Biochemist: The target is a bacterial restriction endonuclease subunit S, or possibly one domain of it: MSEWKNCTLGDLGEVVGGGTPSTKKPEYYGGDIAWITPKDLSTFSGRFIKHGERNITEEGLKGSSARLMPKNTILFSSRAPIGYVAIAENEVSTNQGFKSIVPNDDTDYLFLYYLLKFNKDKIENMGSGTTFKEVSGKTVKAIDVTVPSNKEKQHEIAKILGSLDDKIENNRKINHHLVA

The starting minibinder is: SKAEELIAEADRVIDLLENAPESLSDDGLIAFGRRFTGGIDDLYAAYLAKVASGDDDDADDIARDLRYLQIFRSQSIPLLPLIMRYFFDPVPQ

In silico complex, binder last:
Amino acid sequence: MSEWKNCTLGDLGEVVGGGTPSTKKPEYYGGDIAWITPKDLSTFSGRFIKHGERNITEEGLKGSSARLMPKNTILFSSRAPIGYVAIAENEVSTNQGFKSIVPNDDTDYLFLYYLLKFNKDKIENMGSGTTFKEVSGKTVKAIDVTVPSNKEKQHEIAKILGSLDDKIENNRKINHHLVA
Amino acid sequence: SKAEELIAEADRVIDLLENAPESLSDDGLIAFGRRFTGGIDDLYAAYLAKVASGDDDDADDIARDLRYLQIFRSQSIPLLPLIMRYFFDPVPQ
């Protein structure tokens, strides 16, 4: 039986908010820096996301509270709505609608993705407000979780979940040969 | 058939996850996950081999089996959420 540890989401990585470059400055938009909003996730059906509808520029990044986060950051929408989850396939930034987690060296990113996906309703219930619920970074950091101490065990579990996700949800190549 | 065997094992695991999760272990469930996904991979590899050799009737039989597995996924109690609950819900411990 492998060892599991009680800890918080904040113990698994750095919780990072986002920012929005001023829309009055067109030079802040375009360019090569991915910038993702919860709206981009509302029509997204995968696990790994490369970019949103709009990019931002280096000027946009520097001129705002947006932060560039590395590949394998887990994006978690923290308002409008709470609970979209995706994995950064490359470096990305987000607007303020996210409290994303940059996994530390002891945390498997795919395990963290499924951990957040499982807990999204619990996290939503911790949100404040009646019409437009929002969860704070402080609240996210403090969420209690139980995870395998061993990163390799985290990966074994996550790999099975990911393989099941792939095989159960998406076998499109075979469907072309079957007549309904 | 192979698809029927995979579904039968998945149904037994679903029953255990719902009704007797204490009878499962982390490693047992990981091993099931490997057998189930590996079995689907084996069916797909066999399908591609039959397509490549021009054995169209055999390829169609395997494609039908893979379709049954897809229907199982879309129509039955979701296997993935139950396995996620096992690993991520601290209540059973």

Structural biologist: All structures and binding effects here are computational predictions, not experimental measurements.

Biochemist: Does proline in place of the binder's Val91 make the association less stable?

Structural biologist: No, predicted stability is about the same. Neither residue makes lasting target contact from this loop. The starting design remains the reference, our best so far.

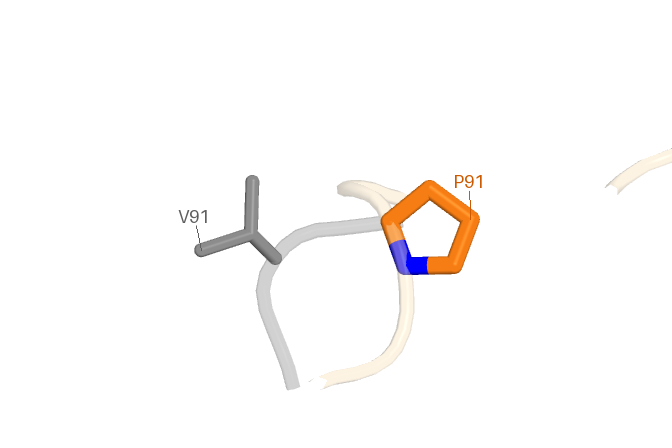
Proline in place of Val91, with no target residue near enough to draw; close-ups show old side chains in gray, new ones in orange and target residues in blue. Dashes in these pictures mark polar contacts in a single prediction; the discussion ignores those that don't recur across predictions.

Biochemist: How do isoleucine in place of Leu66 and tryptophan in place of Leu80, both in binder helix 3, affect binding?

Structural biologist: Unfavourably: predicted binding suffers. Position 66 trades target Ile174 for Leu178. Leu80 lies against target Leu161, Leu164 and Asp165; tryptophan keeps the latter pair, reaches Tyr114 and Lys117, and hydrogen-bonds to the Leu161 backbone. The ring may be too bulky, but either swap could be responsible.

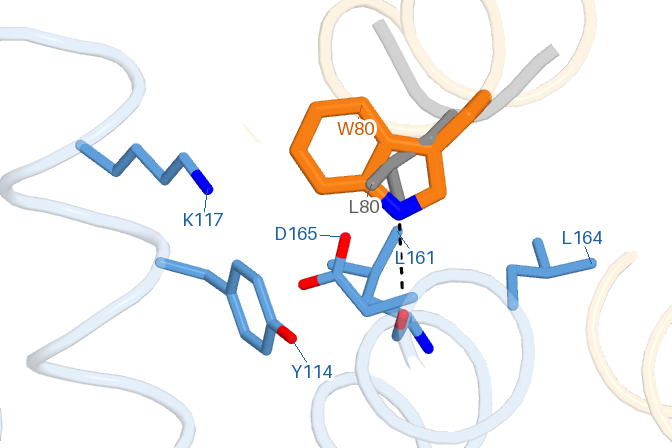
Tryptophan in place of Leu80, with target Tyr114, Lys117, Leu161, Leu164 and Asp165.

Biochemist: What is your estimate for threonine in place of Ser25, in a binder loop, with arginine in place of Ile77, in helix 3?

Structural biologist: It likely improves predicted binding, and both swaps enter the reference. Neither position holds the target steadily, before or after. Elsewhere, binder Phe36 and Phe72 gain target Ile168 and binder Tyr44 gains target His177, though binder Ile83 loses target Leu161. The benefit may be indirect, and neither swap can claim it alone.

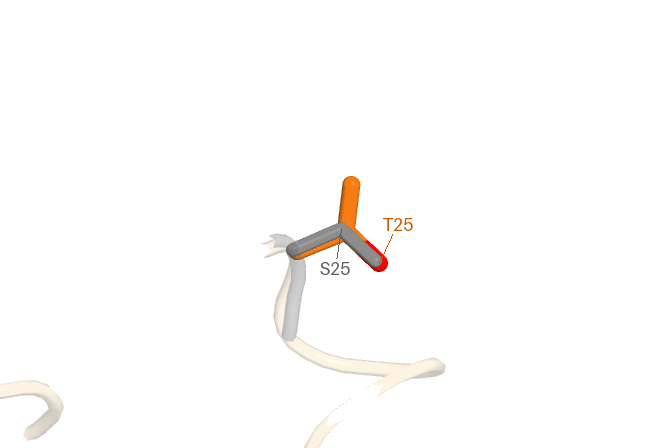
Threonine in place of Ser25, with no target residue near enough to draw.

Biochemist: Is binding lower or higher with phenylalanine in place of Arg73 and glutamine in place of Phe87, both in helix 3?

Structural biologist: Far lower by prediction, with no reliable bound arrangement. In the reference, Arg73 hydrogen-bonds to the backbone of target Ile168 and Glu169, while Phe87 rests against target Trp4 and Ile157. Phenylalanine's side chain cannot donate those bonds, and glutamine is a polar substitute for an oily ring; either could matter.

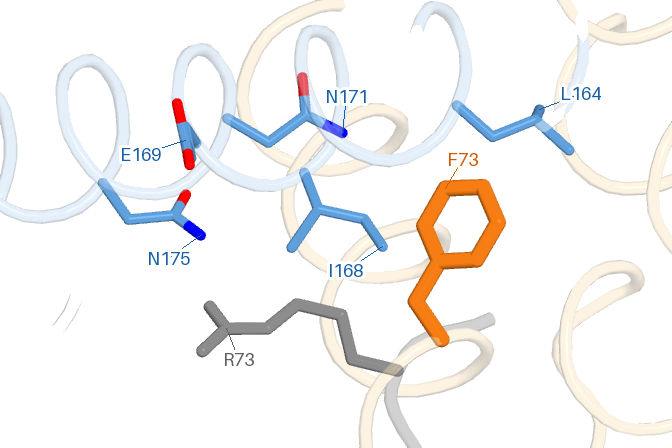
Phenylalanine in place of Arg73, with target Ile168, Glu169 and their neighbours.

Biochemist: Should I expect a boost from arginine in place of Asp41, in helix 2, with isoleucine in place of Phe87?

Structural biologist: No, expect a steep decline. Asp41's salt bridge with target Lys167 disappears, and arginine brings a like charge. Isoleucine keeps target Ile157 but misses Trp4. The whole binder shifts, and the blame cannot be divided.

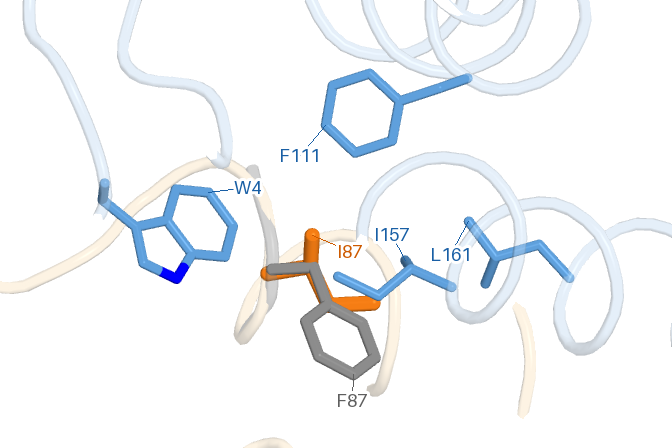
Isoleucine in place of Phe87, with target Trp4, Phe111, Ile157 and Leu161.

Biochemist: Does aspartate in place of Thr37, in helix 2, lose or gain affinity relative to the reference?

Structural biologist: It loses predicted affinity. Threonine nestles against target Ser163, Leu164 and Lys167. Aspartate keeps Ser163 and forms a salt bridge with Lys167, but gives up Leu164. The charge pair apparently fails to repay the lost nonpolar contact.

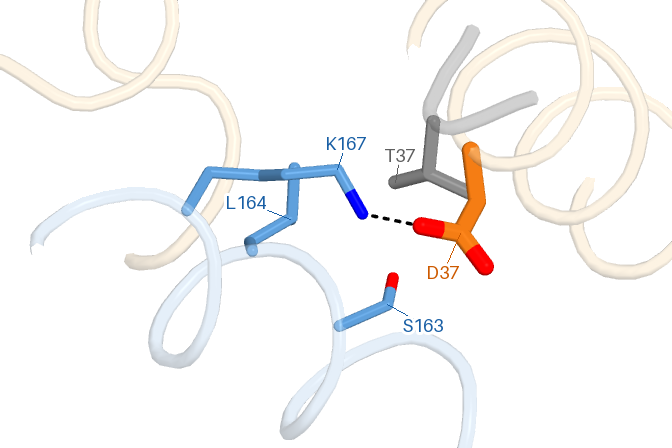
Aspartate in place of Thr37, with target Ser163, Leu164 and Lys167.

Biochemist: Do glutamine in place of Thr37 and tyrosine in place of Gln70, in helix 3, destabilise the association?

Structural biologist: Yes, the modelled association becomes less stable. Glutamine at 37 hydrogen-bonds to target Ser163 but leaves Leu164 and Lys167. Gln70 only grazes the target, whereas tyrosine settles against its Asn171. Losing Leu164 echoes the aspartate variant, though tyrosine may contribute.

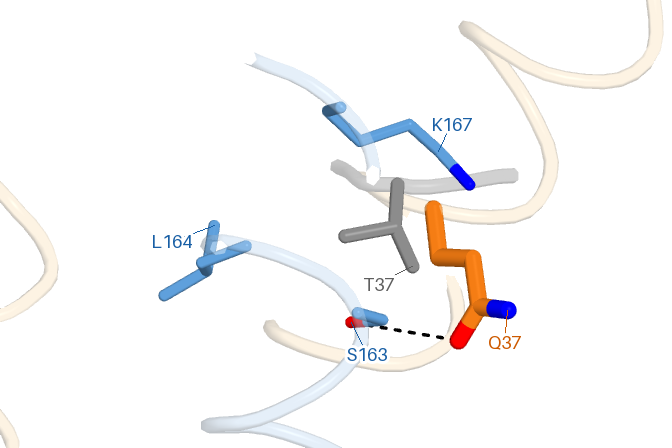
Glutamine in place of Thr37, with target Ser163, Leu164 and Lys167.

Biochemist: How would you characterise glutamine in place of Asp27, in helix 2?

Structural biologist: Unfavourable: computed binding suffers. Aspartate forms a salt bridge with target Lys153, while neutral glutamine merely brushes target Glu156. Binder Asp26 picks up Lys153, but that seems an incomplete replacement.

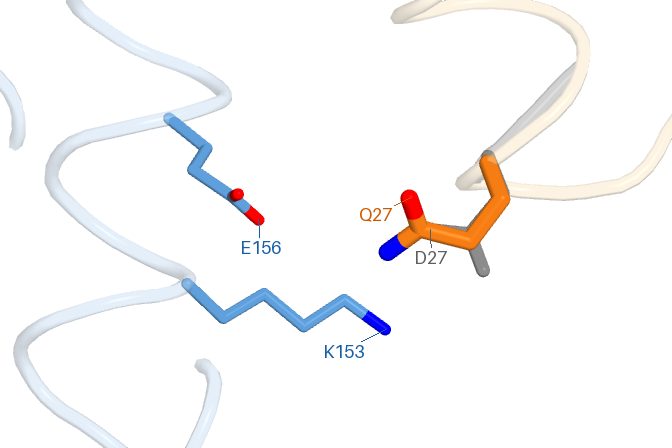
Glutamine in place of Asp27, with target Lys153 and Glu156.

Biochemist: Does isoleucine in place of Asp27, with glutamine in place of Phe72 in helix 3, improve, impair or maintain binding?

Structural biologist: It likely impairs predicted binding. Position 27 again surrenders target Lys153, and position 72 leaves target Ile168; neither new residue finds a steady partner. That fits a preference for negative charge at 27, without isolating it.

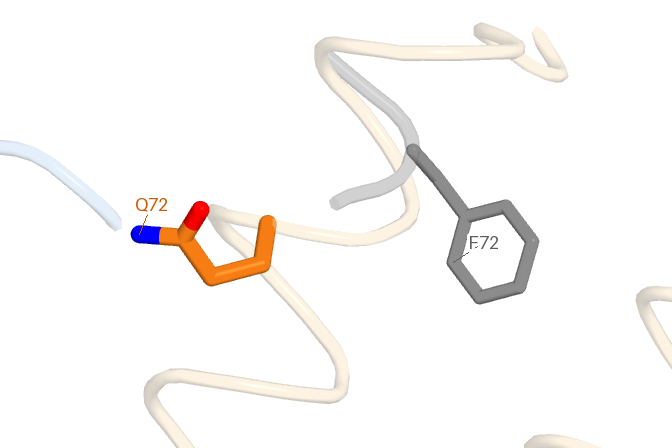
Glutamine in place of Phe72, with the old binder overlaid on the new pose and no target residue near enough to draw.

Biochemist: Is binding lower or higher after aspartate in place of Ile83, in helix 3?

Structural biologist: Predicted binding is far lower, and no convincing complex emerges. Ile83 only skims target Leu161 and Leu164, but the surroundings are hydrophobic. Burying a charge there is probably costly, however light the original contact.

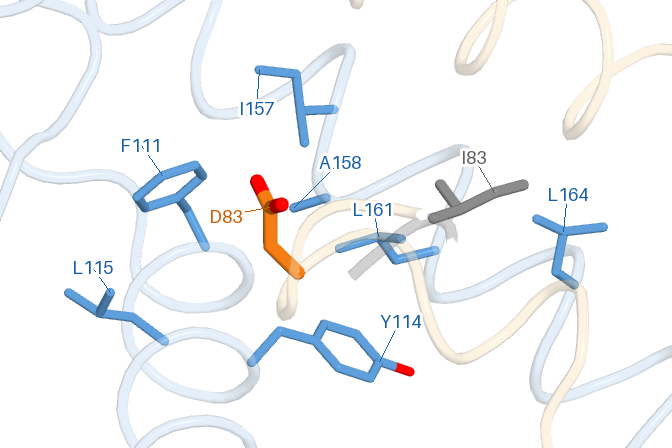
Aspartate in place of Ile83, overlaid on the earlier pose, with target Leu161, Leu164 and their neighbours.

Biochemist: Should leucine in place of Ile40, in helix 2, with methionine in place of Phe87 boost binding?

Structural biologist: No, expect a large decline, with no dependable placement on the target. Ile40 normally leans on target Lys167, and Phe87 on target Trp4 and Ile157. Both swaps stay hydrophobic, so shape may matter. Every variant replacing Phe87 fares badly, though each carries another swap.

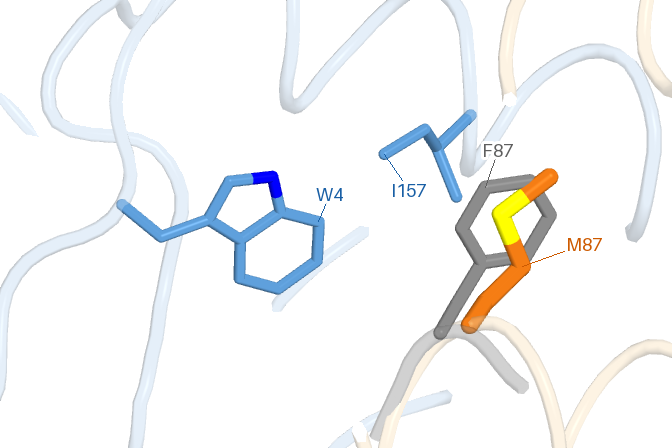
Methionine in place of Phe87, with target Trp4 and Ile157.

Biochemist: Is affinity lost or gained with alanine in place of Leu48, in helix 2, and isoleucine in place of Leu66?

Structural biologist: Predicted affinity is lost. Alanine drops a faint contact with target His177, and position 66 again moves from target Ile174 to Leu178. Binder Tyr44 also loses its hydrogen bond to target His177. This end of the interface may loosen, through either swap.

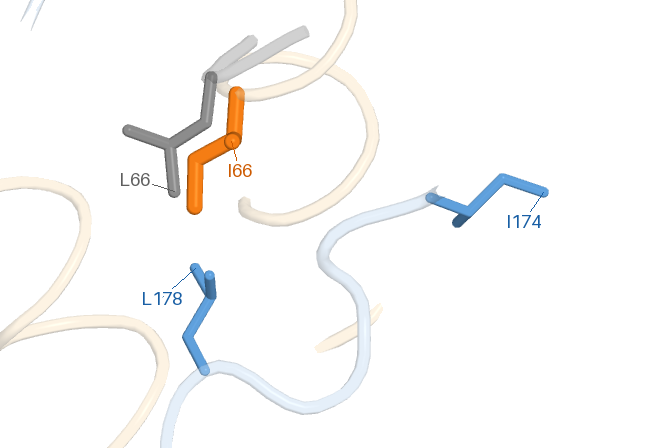
Isoleucine in place of Leu66, with target Ile174 and Leu178.

Biochemist: Does leucine in place of Phe72 make the association less stable?

Structural biologist: No, it is predicted to become more stable, and this variant becomes the reference. Leucine itself gives up target Ile168, as do binder Phe36 and the hydrogen bond from binder Arg73. However, binder Arg77 and Leu80 now reach that residue, and binder Leu79 meets target Leu164. A smaller, still hydrophobic side chain may let helix 3 settle better.

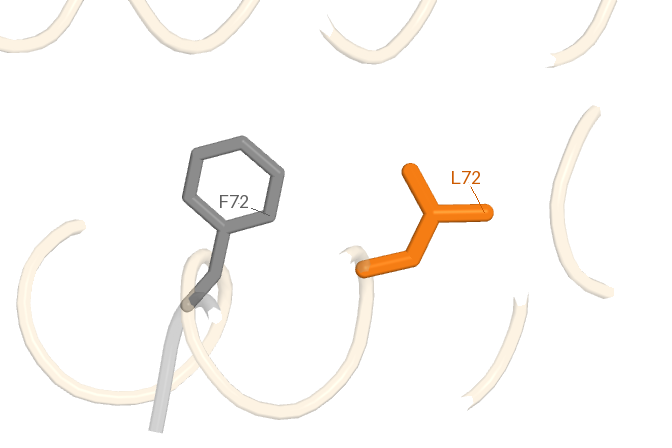
Leucine in place of Phe72, with the old binder overlaid on the new pose and no target residue near enough to draw.

Biochemist: What is the effect of alanine in place of Ser76, in helix 3?

Structural biologist: Neutral: predicted binding is essentially unaltered, so serine stays. Both small residues sit against target Ile168, suggesting the hydroxyl adds little.

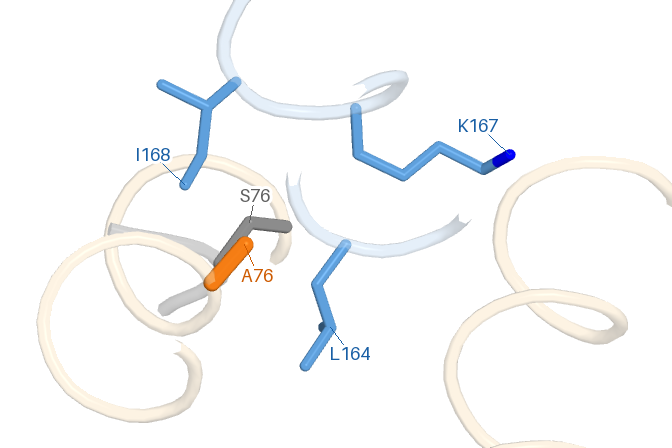
Alanine in place of Ser76, with target Leu164, Lys167 and Ile168.

Biochemist: What do you estimate for arginine in place of Thr37 with phenylalanine in place of Tyr47, both in helix 2?

Structural biologist: It likely impairs modelled binding. Phenylalanine firms up a marginal contact with target His177, but arginine keeps only target Ser163. Like aspartate and glutamine, it abandons target Leu164, which suggests threonine's compact, partly nonpolar shape suits this spot, although the swap at 47 is not separately tested.

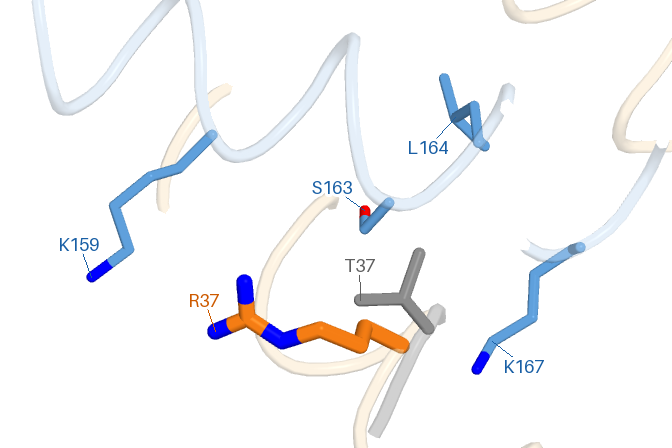
Arginine in place of Thr37, with target Lys159, Ser163, Leu164 and Lys167.

Biochemist: Is binding lower or higher with leucine in place of Phe88, in helix 3?

Structural biologist: Far lower in the prediction, which finds no trustworthy pose. Phe88 fills a hydrophobic pocket formed by target Phe111, Tyr114, Leu115, Phe118 and Leu161. Leucine is probably too small, and lacks a flat ring to meet those aromatics.

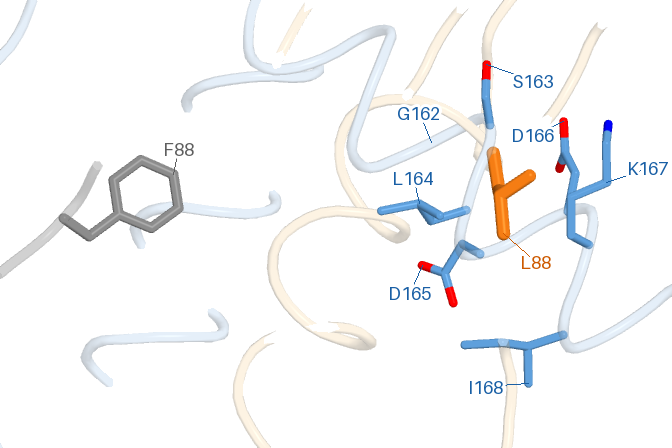
Leucine in place of Phe88, overlaid on the earlier pose, with target residues Gly162 through Ile168.

Biochemist: Should I expect lysine in place of Leu79, in helix 3, to boost binding?

Structural biologist: No, expect a sharp drop. Leucine covers target Leu164, whereas lysine makes no lasting contact. Binder Thr37 also loses target Leu164, and binder Leu80 loses target Ile168, so the charge seems to unsettle the surrounding hydrophobic patch.

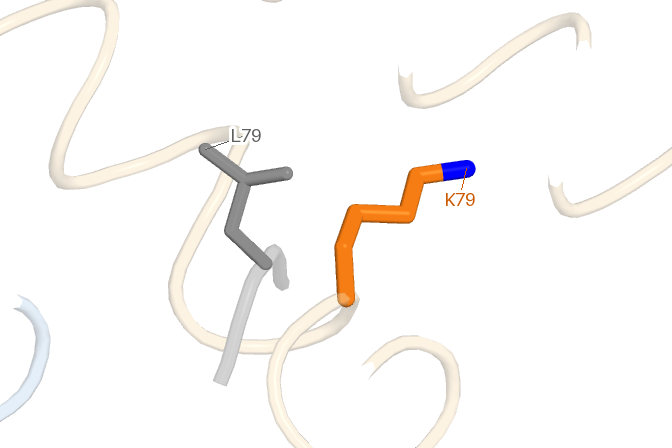
Lysine in place of Leu79, with the old binder overlaid on the new pose and no target residue near enough to draw.

Biochemist: Do isoleucine in place of Leu80 and valine in place of Arg85, both in helix 3, lose or gain affinity?

Structural biologist: They lose a great deal of predicted affinity. Isoleucine retains target Leu164 and Asp165 but misses Leu161 and Ile168. Position 85 only grazes target Phe118 either way. The contacts point toward leucine's shape mattering at 80, though valine could share the blame.

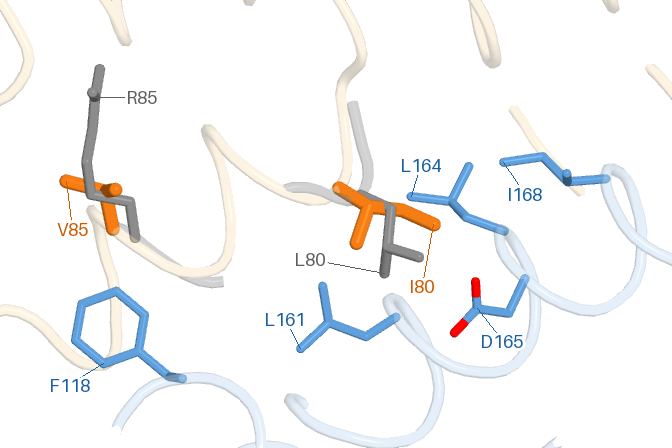
Isoleucine in place of Leu80 and valine in place of Arg85, with target Phe118, Leu161, Leu164, Asp165 and Ile168.

Biochemist: Which design is best overall?

Structural biologist: The one carrying Thr25, Leu72 and Arg77. It has a confidently modelled interface and is predicted to bind far better than the start: SKAEELIAEADRVIDLLENAPESLTDDGLIAFGRRFTGGIDDLYAAYLAKVASGDDDDADDIARDLRYLQILRSQSRPLLPLIMRYFFDPVPQ

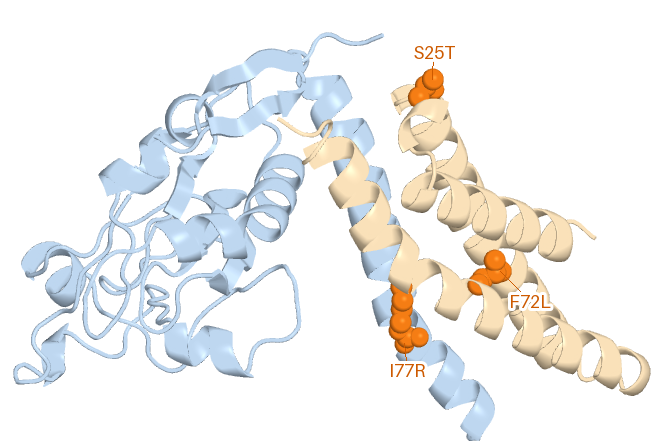
The final complex, with the target pale blue, the binder pale orange and side chains that differ from the start as orange spheres.

Biochemist: What does this target want from a binder?

Structural biologist: The predictions favour a closely fitted hydrophobic core. Binder Phe88 fills the target's aromatic pocket, with Met84 alongside, and Phe87 covers target Trp4 and Ile157. Binder Leu79, Leu80 and Ile83 line the target helix bearing Leu161, Leu164 and Ile168, with compact Thr37 also meeting Leu164 and leucine preferred to phenylalanine at 72. Around that core, they favour acidic Asp27 facing target Lys153 and, less certainly, Asp41 facing target Lys167.

They disfavour charges at binder positions 79 and 83, a smaller side chain at 88, and trading position 37's nonpolar contact for a polar one. Even swaps that stay hydrophobic call for caution, since shape appears to count alongside chemistry.